# Reading a minibinder's interface with lumazine synthase

The starting design is a 65-residue minibinder with three helices, modelled against a helix and nearby strands of 6,7-dimethyl-8-ribityllumazine synthase from Bacteroidota. All structures and binding effects here come from computation, and none has been measured experimentally.

Target sequence, possibly a single domain: MATALHNLSNYDPNKVPDASNMCFGIVVSEWNPEITRALLDGAVGTLEKHGALPENIHIKTVPGSFELVYGAHQMTLNDGYDAIIILGSVIRGETPHFDYICQGVTQGIAQLNATSQIPVIYGLLTTNDLRQAQDRAGGRLGNKGNECAVVAIKMAKF

Starting binder: VNPEEDPMYVLAEGKSSEEKKAIFRARIAYFEASYERFKNNPEVAGFVAYSEEAIAFYKRQLAEQ

Co-folded model of the target and the binder:
């Protein structure tokens, strides 16, 4: 396991800015909902731990991971957000399109970051099976949502 | 998604009764916190419904230990 030495929920809390005056957008995919719900809980919990107010955390759902790009783009049009987090899970199946979906979302989010004034934090899990996604959504490797929340707070201060 | 497929429930298989109880209590607390966080947000109603089902499931499992 290439990431077995790096837990996603392990960070130095003293290096995380106070988030009490920040506003966050979150776009979460409904595909693989046991995974994406855990990512959402991790992200929101970490934002709140660092002072973000519940009323300043705005959540929208989208049907699948490809729609994360559209949802994030819509949120970048609101200059009231300090950072935007996308959360999703793509699990390699028997279809040959896993790589195209993952590359498409990655390229779309990278383009938003190059063209928008609000940072978009990439919380897409791309794994070979469900167990690997579970490991990174609150399992043995921590929670990607926790990591994304820390990144979002830091990027809000850029 | 079926609570029997929750990773922590699967992980508990083969553990002692006391270890299972600790896991189940922790999962109840986790899903109760998630429910409280999101219960009034219609955007994530499906996630809230799952949390309710998971709480009920783990309370039954805890009672059976």
């Amino acid at each position: 396991m290439a990431t077995a030495l790096h837990n996603l929920s392990n960070y130095d809390p003293n290096k995380v800015p106070d988030a009490s005056n920040m506003c966050f957008g979150i776009v979460v995919s409904e595909w693989n909902p046991e995974i994406t719900r855990a990512l959402l809980d991790g992200a929101v919990g970490t934002l709140e731990k660092h002072g973000a107010l519940p009323e300043n955390i705005h959540i929208k759902t989208v049907p699948g991971s490809f729609e994360l790009v559209y949802g994030a783009h819509q949120m970048t049009l609101n200059d009231g957000y300090d950072a935007i987090i996308i959360l999703g899970s793509v699990i390699r199946g028997e279809t040959p399109h896993f790589d195209y979906i993952c590359q498409g979302v990655t390229q779309g989010i990278a383009q938003l970051n190059a063209t928008s004034q609000i940072p978009v934090i990439y919380g897409l899990l791309t794994t070979n099976d469900l167990r690997q996604a579970q490991d990174r959504a609150g399992g043995r490797l921590g929670n990607k949502g926790n990591e994304c929340a820390v990144v979002a707070i830091k990027m809000a201060k850029f | 998604v079926n609570p029997e497929e929750d990773p922590m429930y699967v992980l508990a298989e083969g553990k002692s009764s006391e270890e299972k109880k600790a896991i189940f209590r922790a999962r109840i607390a986790y899903f109760e916190a998630s429910y409280e966080r999101f219960k009034n947000n219609p955007e994530v109603a499906g996630f809230v419904a799952y949390s309710e089902e998971a709480i009920a499931f783990y309370k039954r499992q805890l009672a059976e230990q």

From the binder's second helix, Y30 and S34 hydrogen-bond to target D41, F38 covers target L40, V44 and I59, and R37 forms salt bridges with target D41 and E48. The target has its own R37, flanked by binder F31, F47 and Y50. Binder E43 reaches target K60 and T61, while binder P7 rests against target Q134.

Substitutions always refer to the binder. Each mutant is made from the running best and compared with it.

## 1. What does A56P do in the third helix?

A56P is computed to be unfavorable. Binder A56 has no steady target contact, yet the mutant cannot be placed reliably. Proline lacks a backbone amide hydrogen and may distort the helix carrying binder F47 and Y50.

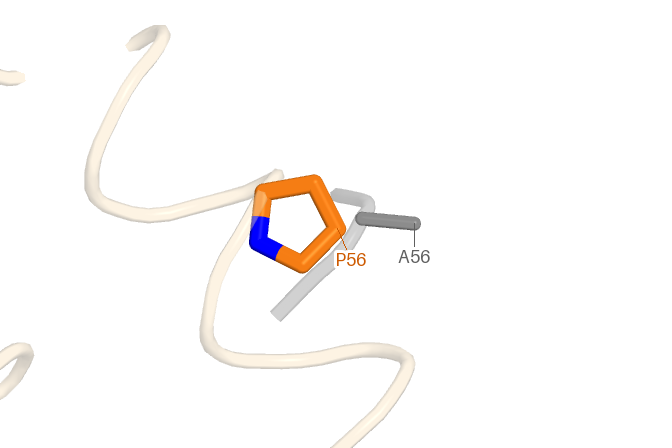
A56P has no target residue near enough to draw; close-ups show old side chains in gray, new ones in orange and target residues in blue. Dashes in these pictures mark polar contacts in a single prediction; some don't hold up in repeat predictions, and the text doesn't count them.

## 2. How does P3L fare in the opening loop?

The computed effect of P3L is favorable, and it joins the running best. Neither side chain touches the target steadily. Elsewhere, binder R27 no longer sits close to target R37, which may ease repulsion, though the link to position 3 is unclear.

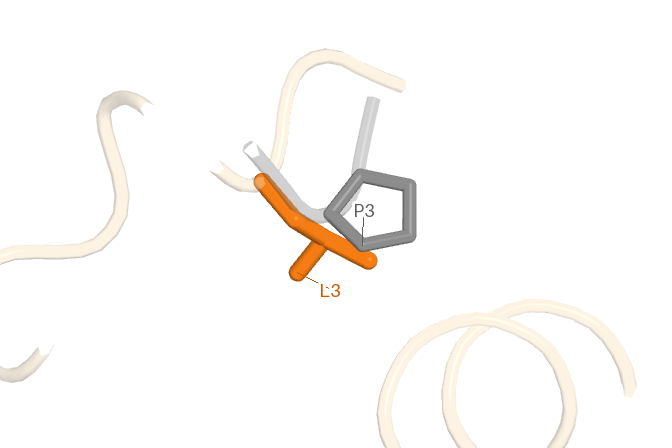
P3L, with no target residue in drawing range.

## 3. What happens with F38M in the second helix?

F38M is computed to be unfavorable. Binder F38 lies against target L40, D41 and V44, whereas methionine keeps only L40 and D41. A broad, rigid ring probably covers this largely hydrophobic patch better than a flexible chain.

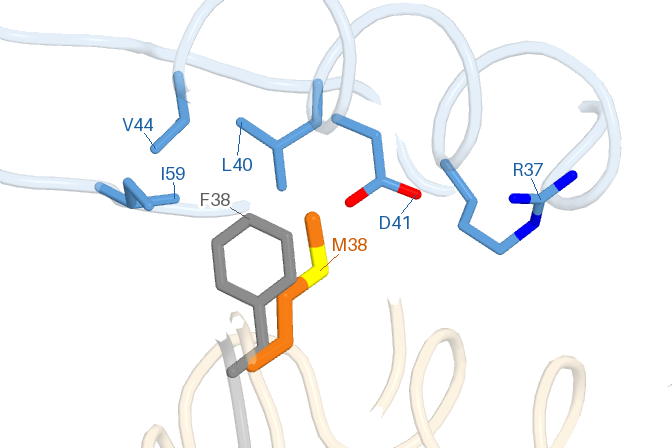
F38M with target R37, L40, D41, V44 and I59.

## 4. What comes of E5H/V10A/R37A/E43I?

Together, these substitutions are computed to be strongly unfavorable, leaving no dependable binding arrangement. Binder E5 and V10 only graze target Q134 and R131, respectively. More is at stake at binder R37 and E43: alanine cannot form salt bridges with target D41 and E48, and isoleucine's side chain cannot hydrogen-bond to target T61. These losses are plausible causes, but no substitution is isolated.

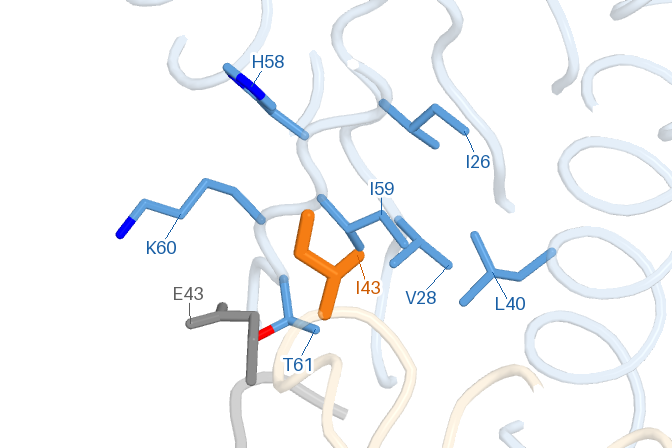
E43I, laid onto the earlier pose, with target V28, L40, I59, K60 and T61 among the residues drawn.

## 5. How does R27Q affect the second helix?

R27Q comes out as unfavorable in the computation. Neither residue contacts the target steadily. Binder D6 gains a salt bridge with target R37, and binder Y30 settles against target D41, so the contacts do not explain the setback.

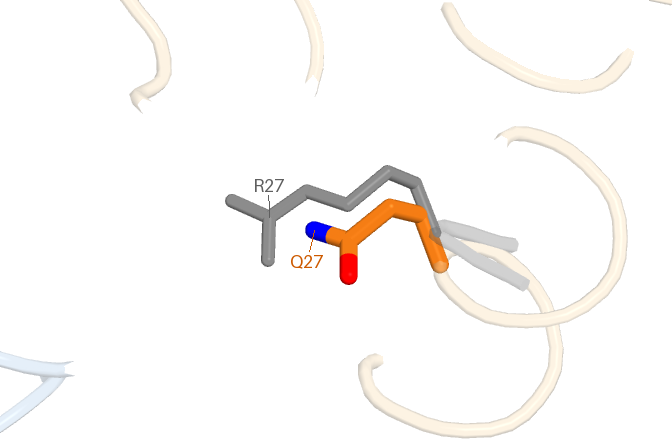
R27Q, with no target residue close enough to show.

## 6. What does reversing a charge with E5K do?

E5K is computed to be roughly neutral and is not kept. Glutamate and lysine both just brush target Q134, suggesting that charge at this loop position matters little here.

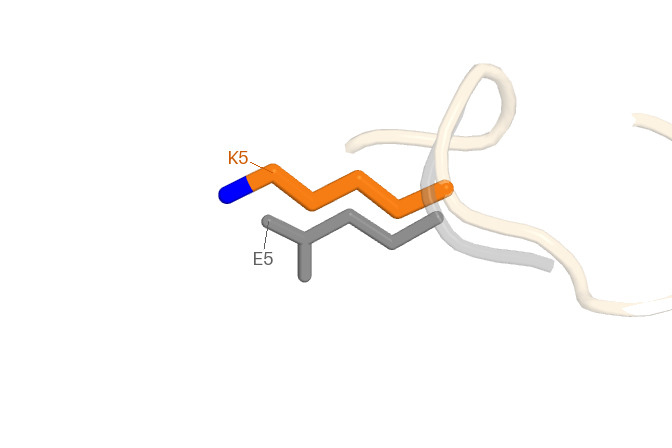
E5K, shown without target residues because none is near enough.

## 7. Where does V10I/S34T/F38I/E43L lead?

This combination is computed to be highly unfavorable, and its placement on the target becomes uncertain. Binder V10 has little contact to lose, but S34 bonds to target D41, F38 covers the patch around target L40, and E43 bonds to target T61. Branched side chains may fit poorly at 34 and 38, and leucine lacks glutamate's polar tip. Their individual effects cannot be separated.

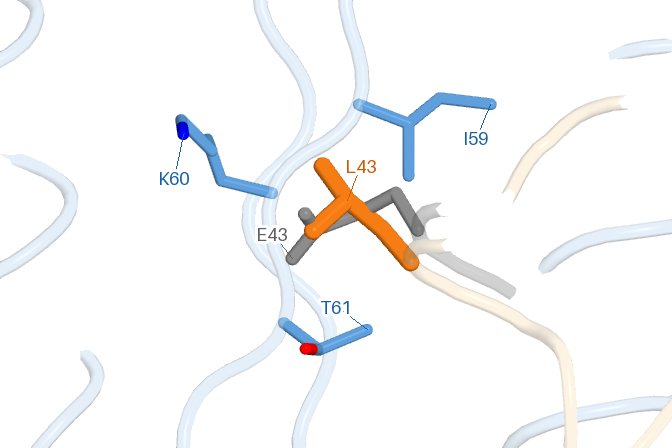
E43L, laid onto the earlier pose, with target I59, K60 and T61.

## 8. What is the effect of E5K/Y30E/G46K/Q61E?

The set is computed to be favorable, and all four substitutions carry forward. Binder K5 still grazes target Q134. Binder E30 gives up tyrosine's faint contacts with target R37, A38 and D41, and binder E61, like the glutamine before it, has no steady contact. Binder K46 lightly touches the oppositely charged target E30, which glycine did not reach.

That attraction could help, as could replacing glycine within a helix, but no single substitution can take the credit. Meanwhile, binder R27 is again near target R37.

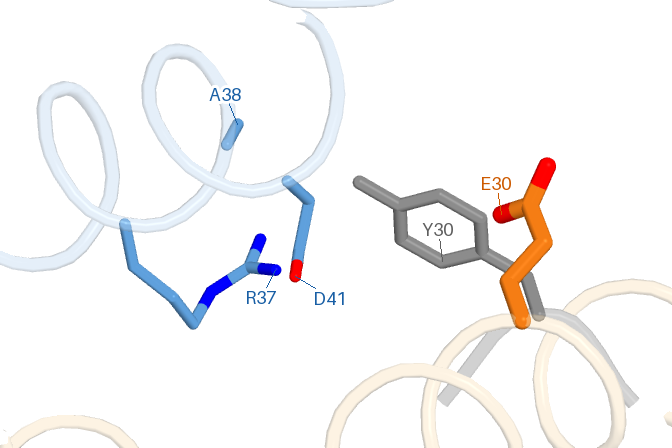
Y30E with target R37, A38 and D41.

## 9. How does the second helix respond to R37Y?

The computed result for R37Y is strongly unfavorable. Binder R37 bridges to target D41 and E48 while lying across target V44; with tyrosine, no reliable pose emerges. A neutral ring cannot form those salt bridges, so this acidic site probably needs a long, positive side chain.

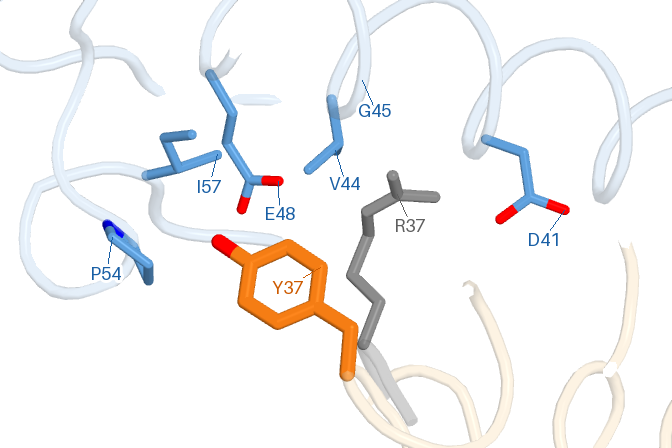
R37Y, laid onto the earlier pose, with target D41, V44, G45 and E48 among the residues drawn.

## 10. What follows from S34K in the same helix?

S34K is computed to be very unfavorable. Binder S34 hydrogen-bonds to target D41, and the lysine mutant cannot be positioned with confidence. Although lysine complements aspartate in charge, it is probably too long for the space serine occupies.

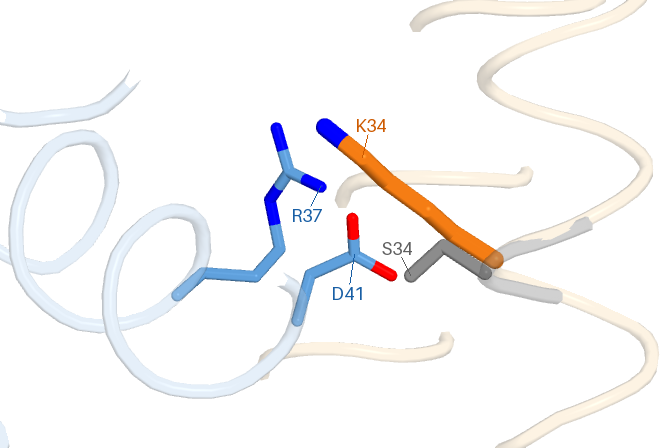
S34K with target R37 and D41.

## 11. What does R27Q do in the current background?

Here R27Q is computed to be favorable, and it enters the running best. Binder R27 sits near the like-charged target R37, while glutamine has no steady contact. Binder V10 also gains packing against target R131, and binder V44 against target I59.

Relief of repulsion would fit both tests of this substitution: in mutant 5, the arginine was not near target R37, so there was no such repulsion to remove.

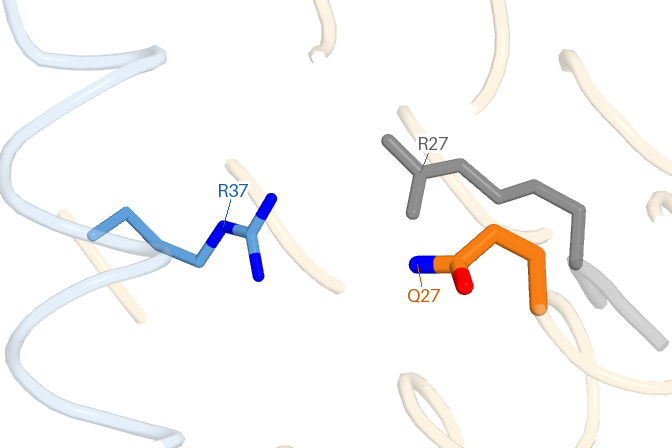
R27Q with target R37.

## 12. How does M8Q play out in the first helix?

M8Q proves favorable in the computation and is retained. Methionine only skims target G138, whereas glutamine hydrogen-bonds to its backbone. An amide likely suits the exposed polar groups of this glycine-rich loop.

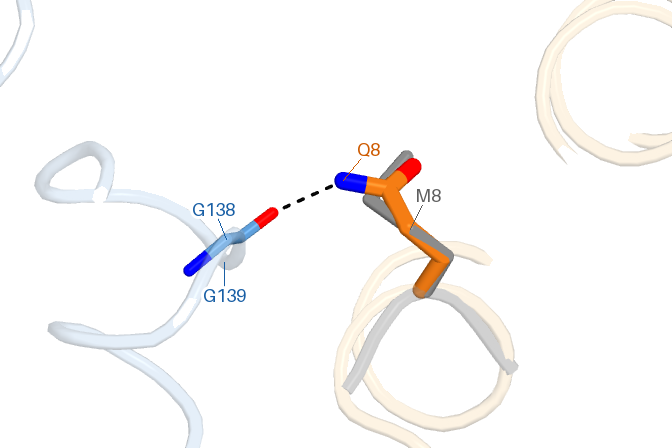
M8Q with target G138 and G139.

## 13. What difference does V10L make in the first helix?

V10L is computed to be unfavorable by a wide margin. Valine touches target R131 and Q134, but leucine keeps only Q134, and binder N2 loses its backbone hydrogen bond to target E34. Leucine's shape may shift the binder's opening segment.

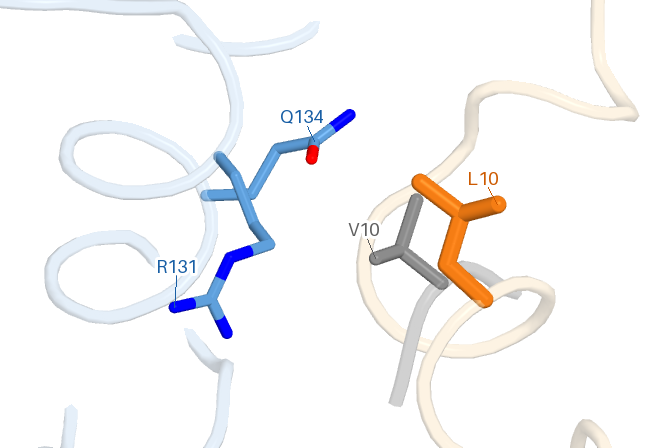
V10L with target R131 and Q134.

## 14. What about P7K, early in that helix?

For P7K, the computed effect is sharply unfavorable. Proline nestles against target Q134 and A137; lysine keeps Q134 and adds a salt bridge with target D135. However, binder N2 loses its bond to target E34, binder K5 leaves target E34 and L130, and binder D6 approaches the like-charged E34. Proline's rigidity probably organizes this segment, a role one salt bridge does not replace.

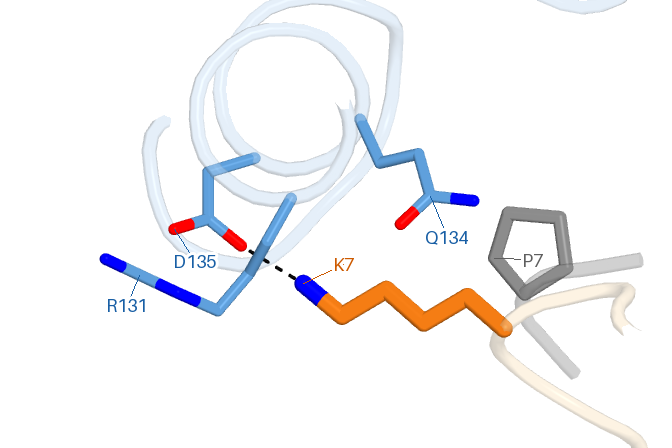
P7K with target R131, Q134 and D135, the old binder laid onto the new pose.

## 15. How does K5L compare in the opening loop?

K5L is computed to make little difference, so lysine stays. Both residues lie against target E34 and L130 and make a backbone hydrogen bond to target Q134. As with E5K alone, charge seems unimportant here.

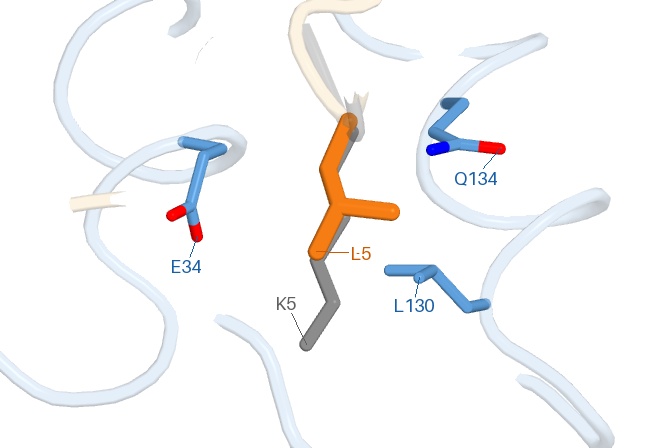
K5L with target E34, L130 and Q134.

## 16. What results from V10Y in the first helix?

The computed effect of V10Y is about even, and valine remains. Tyrosine preserves contact with target R131 and Q134, reaches target G139, and hydrogen-bonds to target D135 and the backbone of target R140. Binder P7, Q8 and L11 also gain contacts, yet none of this brings a predicted advantage. Since tyrosine fits, bulk alone cannot explain V10L; keeping contact with target R131 may matter more.

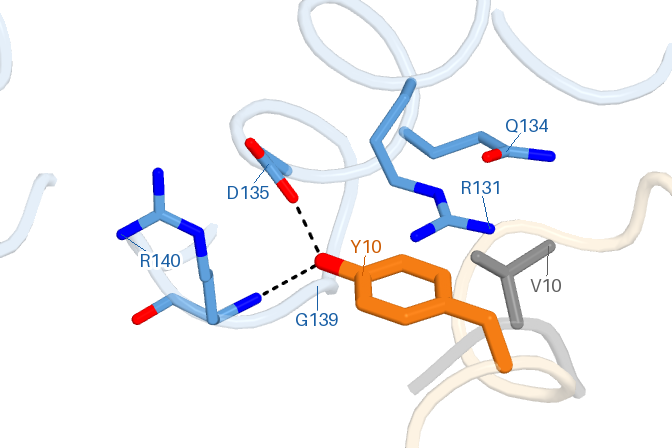
V10Y with target R131, Q134, D135, G139 and R140.

## 17. How does Q8L fare in the first helix?

Q8L is computed to be unfavorable. Leucine loses glutamine's hydrogen bond to target G138 and makes no steady contact. Binder P7 gains contacts with target E34, L130 and Q134, but binder N2 and K5 lose their hold on E34, and K5 also leaves L130. Glutamine's edge over both methionine and leucine suggests that its polar tip matters.

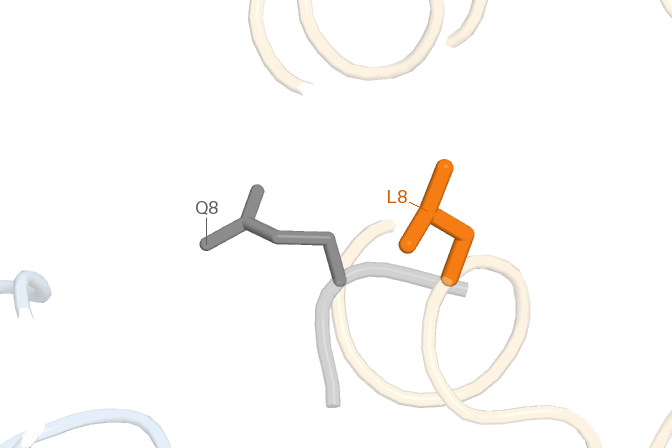
Q8L, with the old binder laid onto the new pose and no target residue near enough to draw.

## The overall best design

Mutant 12 is the overall best, carrying P3L/E5K/M8Q/R27Q/Y30E/G46K/Q61E. It is computed to be far more favorable than the start, with a confidently predicted interface.

Final binder: VNLEKDPQYVLAEGKSSEEKKAIFRAQIAEFEASYERFKNNPEVAKFVAYSEEAIAFYKRELAEQ

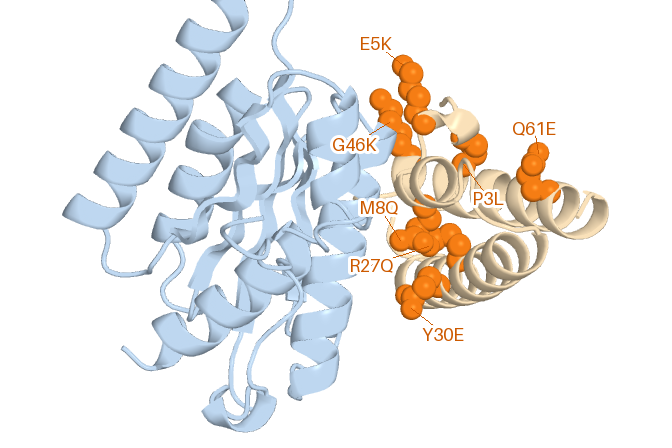
The final complex, with the target pale blue, the binder pale orange and side chains that differ from the start as orange spheres.

## What this target wants from a binder

In the second helix, the predictions favor a small hydrogen-bonding serine at 34 for target D41, arginine at 37 for target V44 and E48, and phenylalanine at 38 for target L40, V44 and I59. Binder F31, F47 and Y50 surround target R37, with F47 also covering target V28, P33 and L40, though these aromatics are never varied. Binder D6, E43 and K46 form salt bridges with target R37, K60 and E30, respectively, but none is tested alone.

Near the binder's N-terminus, the predictions favor proline at 7 against target Q134 and A137, glutamine at 8 for the target G138 backbone, and valine or tyrosine at 10 to reach target R131. Position 5 tolerates varied side chains.

The predictions argue against a positive charge at 27 when it lies near target R37, lysine at 7 or 34, leucine at 8 or 10, tyrosine at 37, methionine at 38 and proline at 56. Added contacts offer no assurance of a computed gain, especially when they displace existing ones.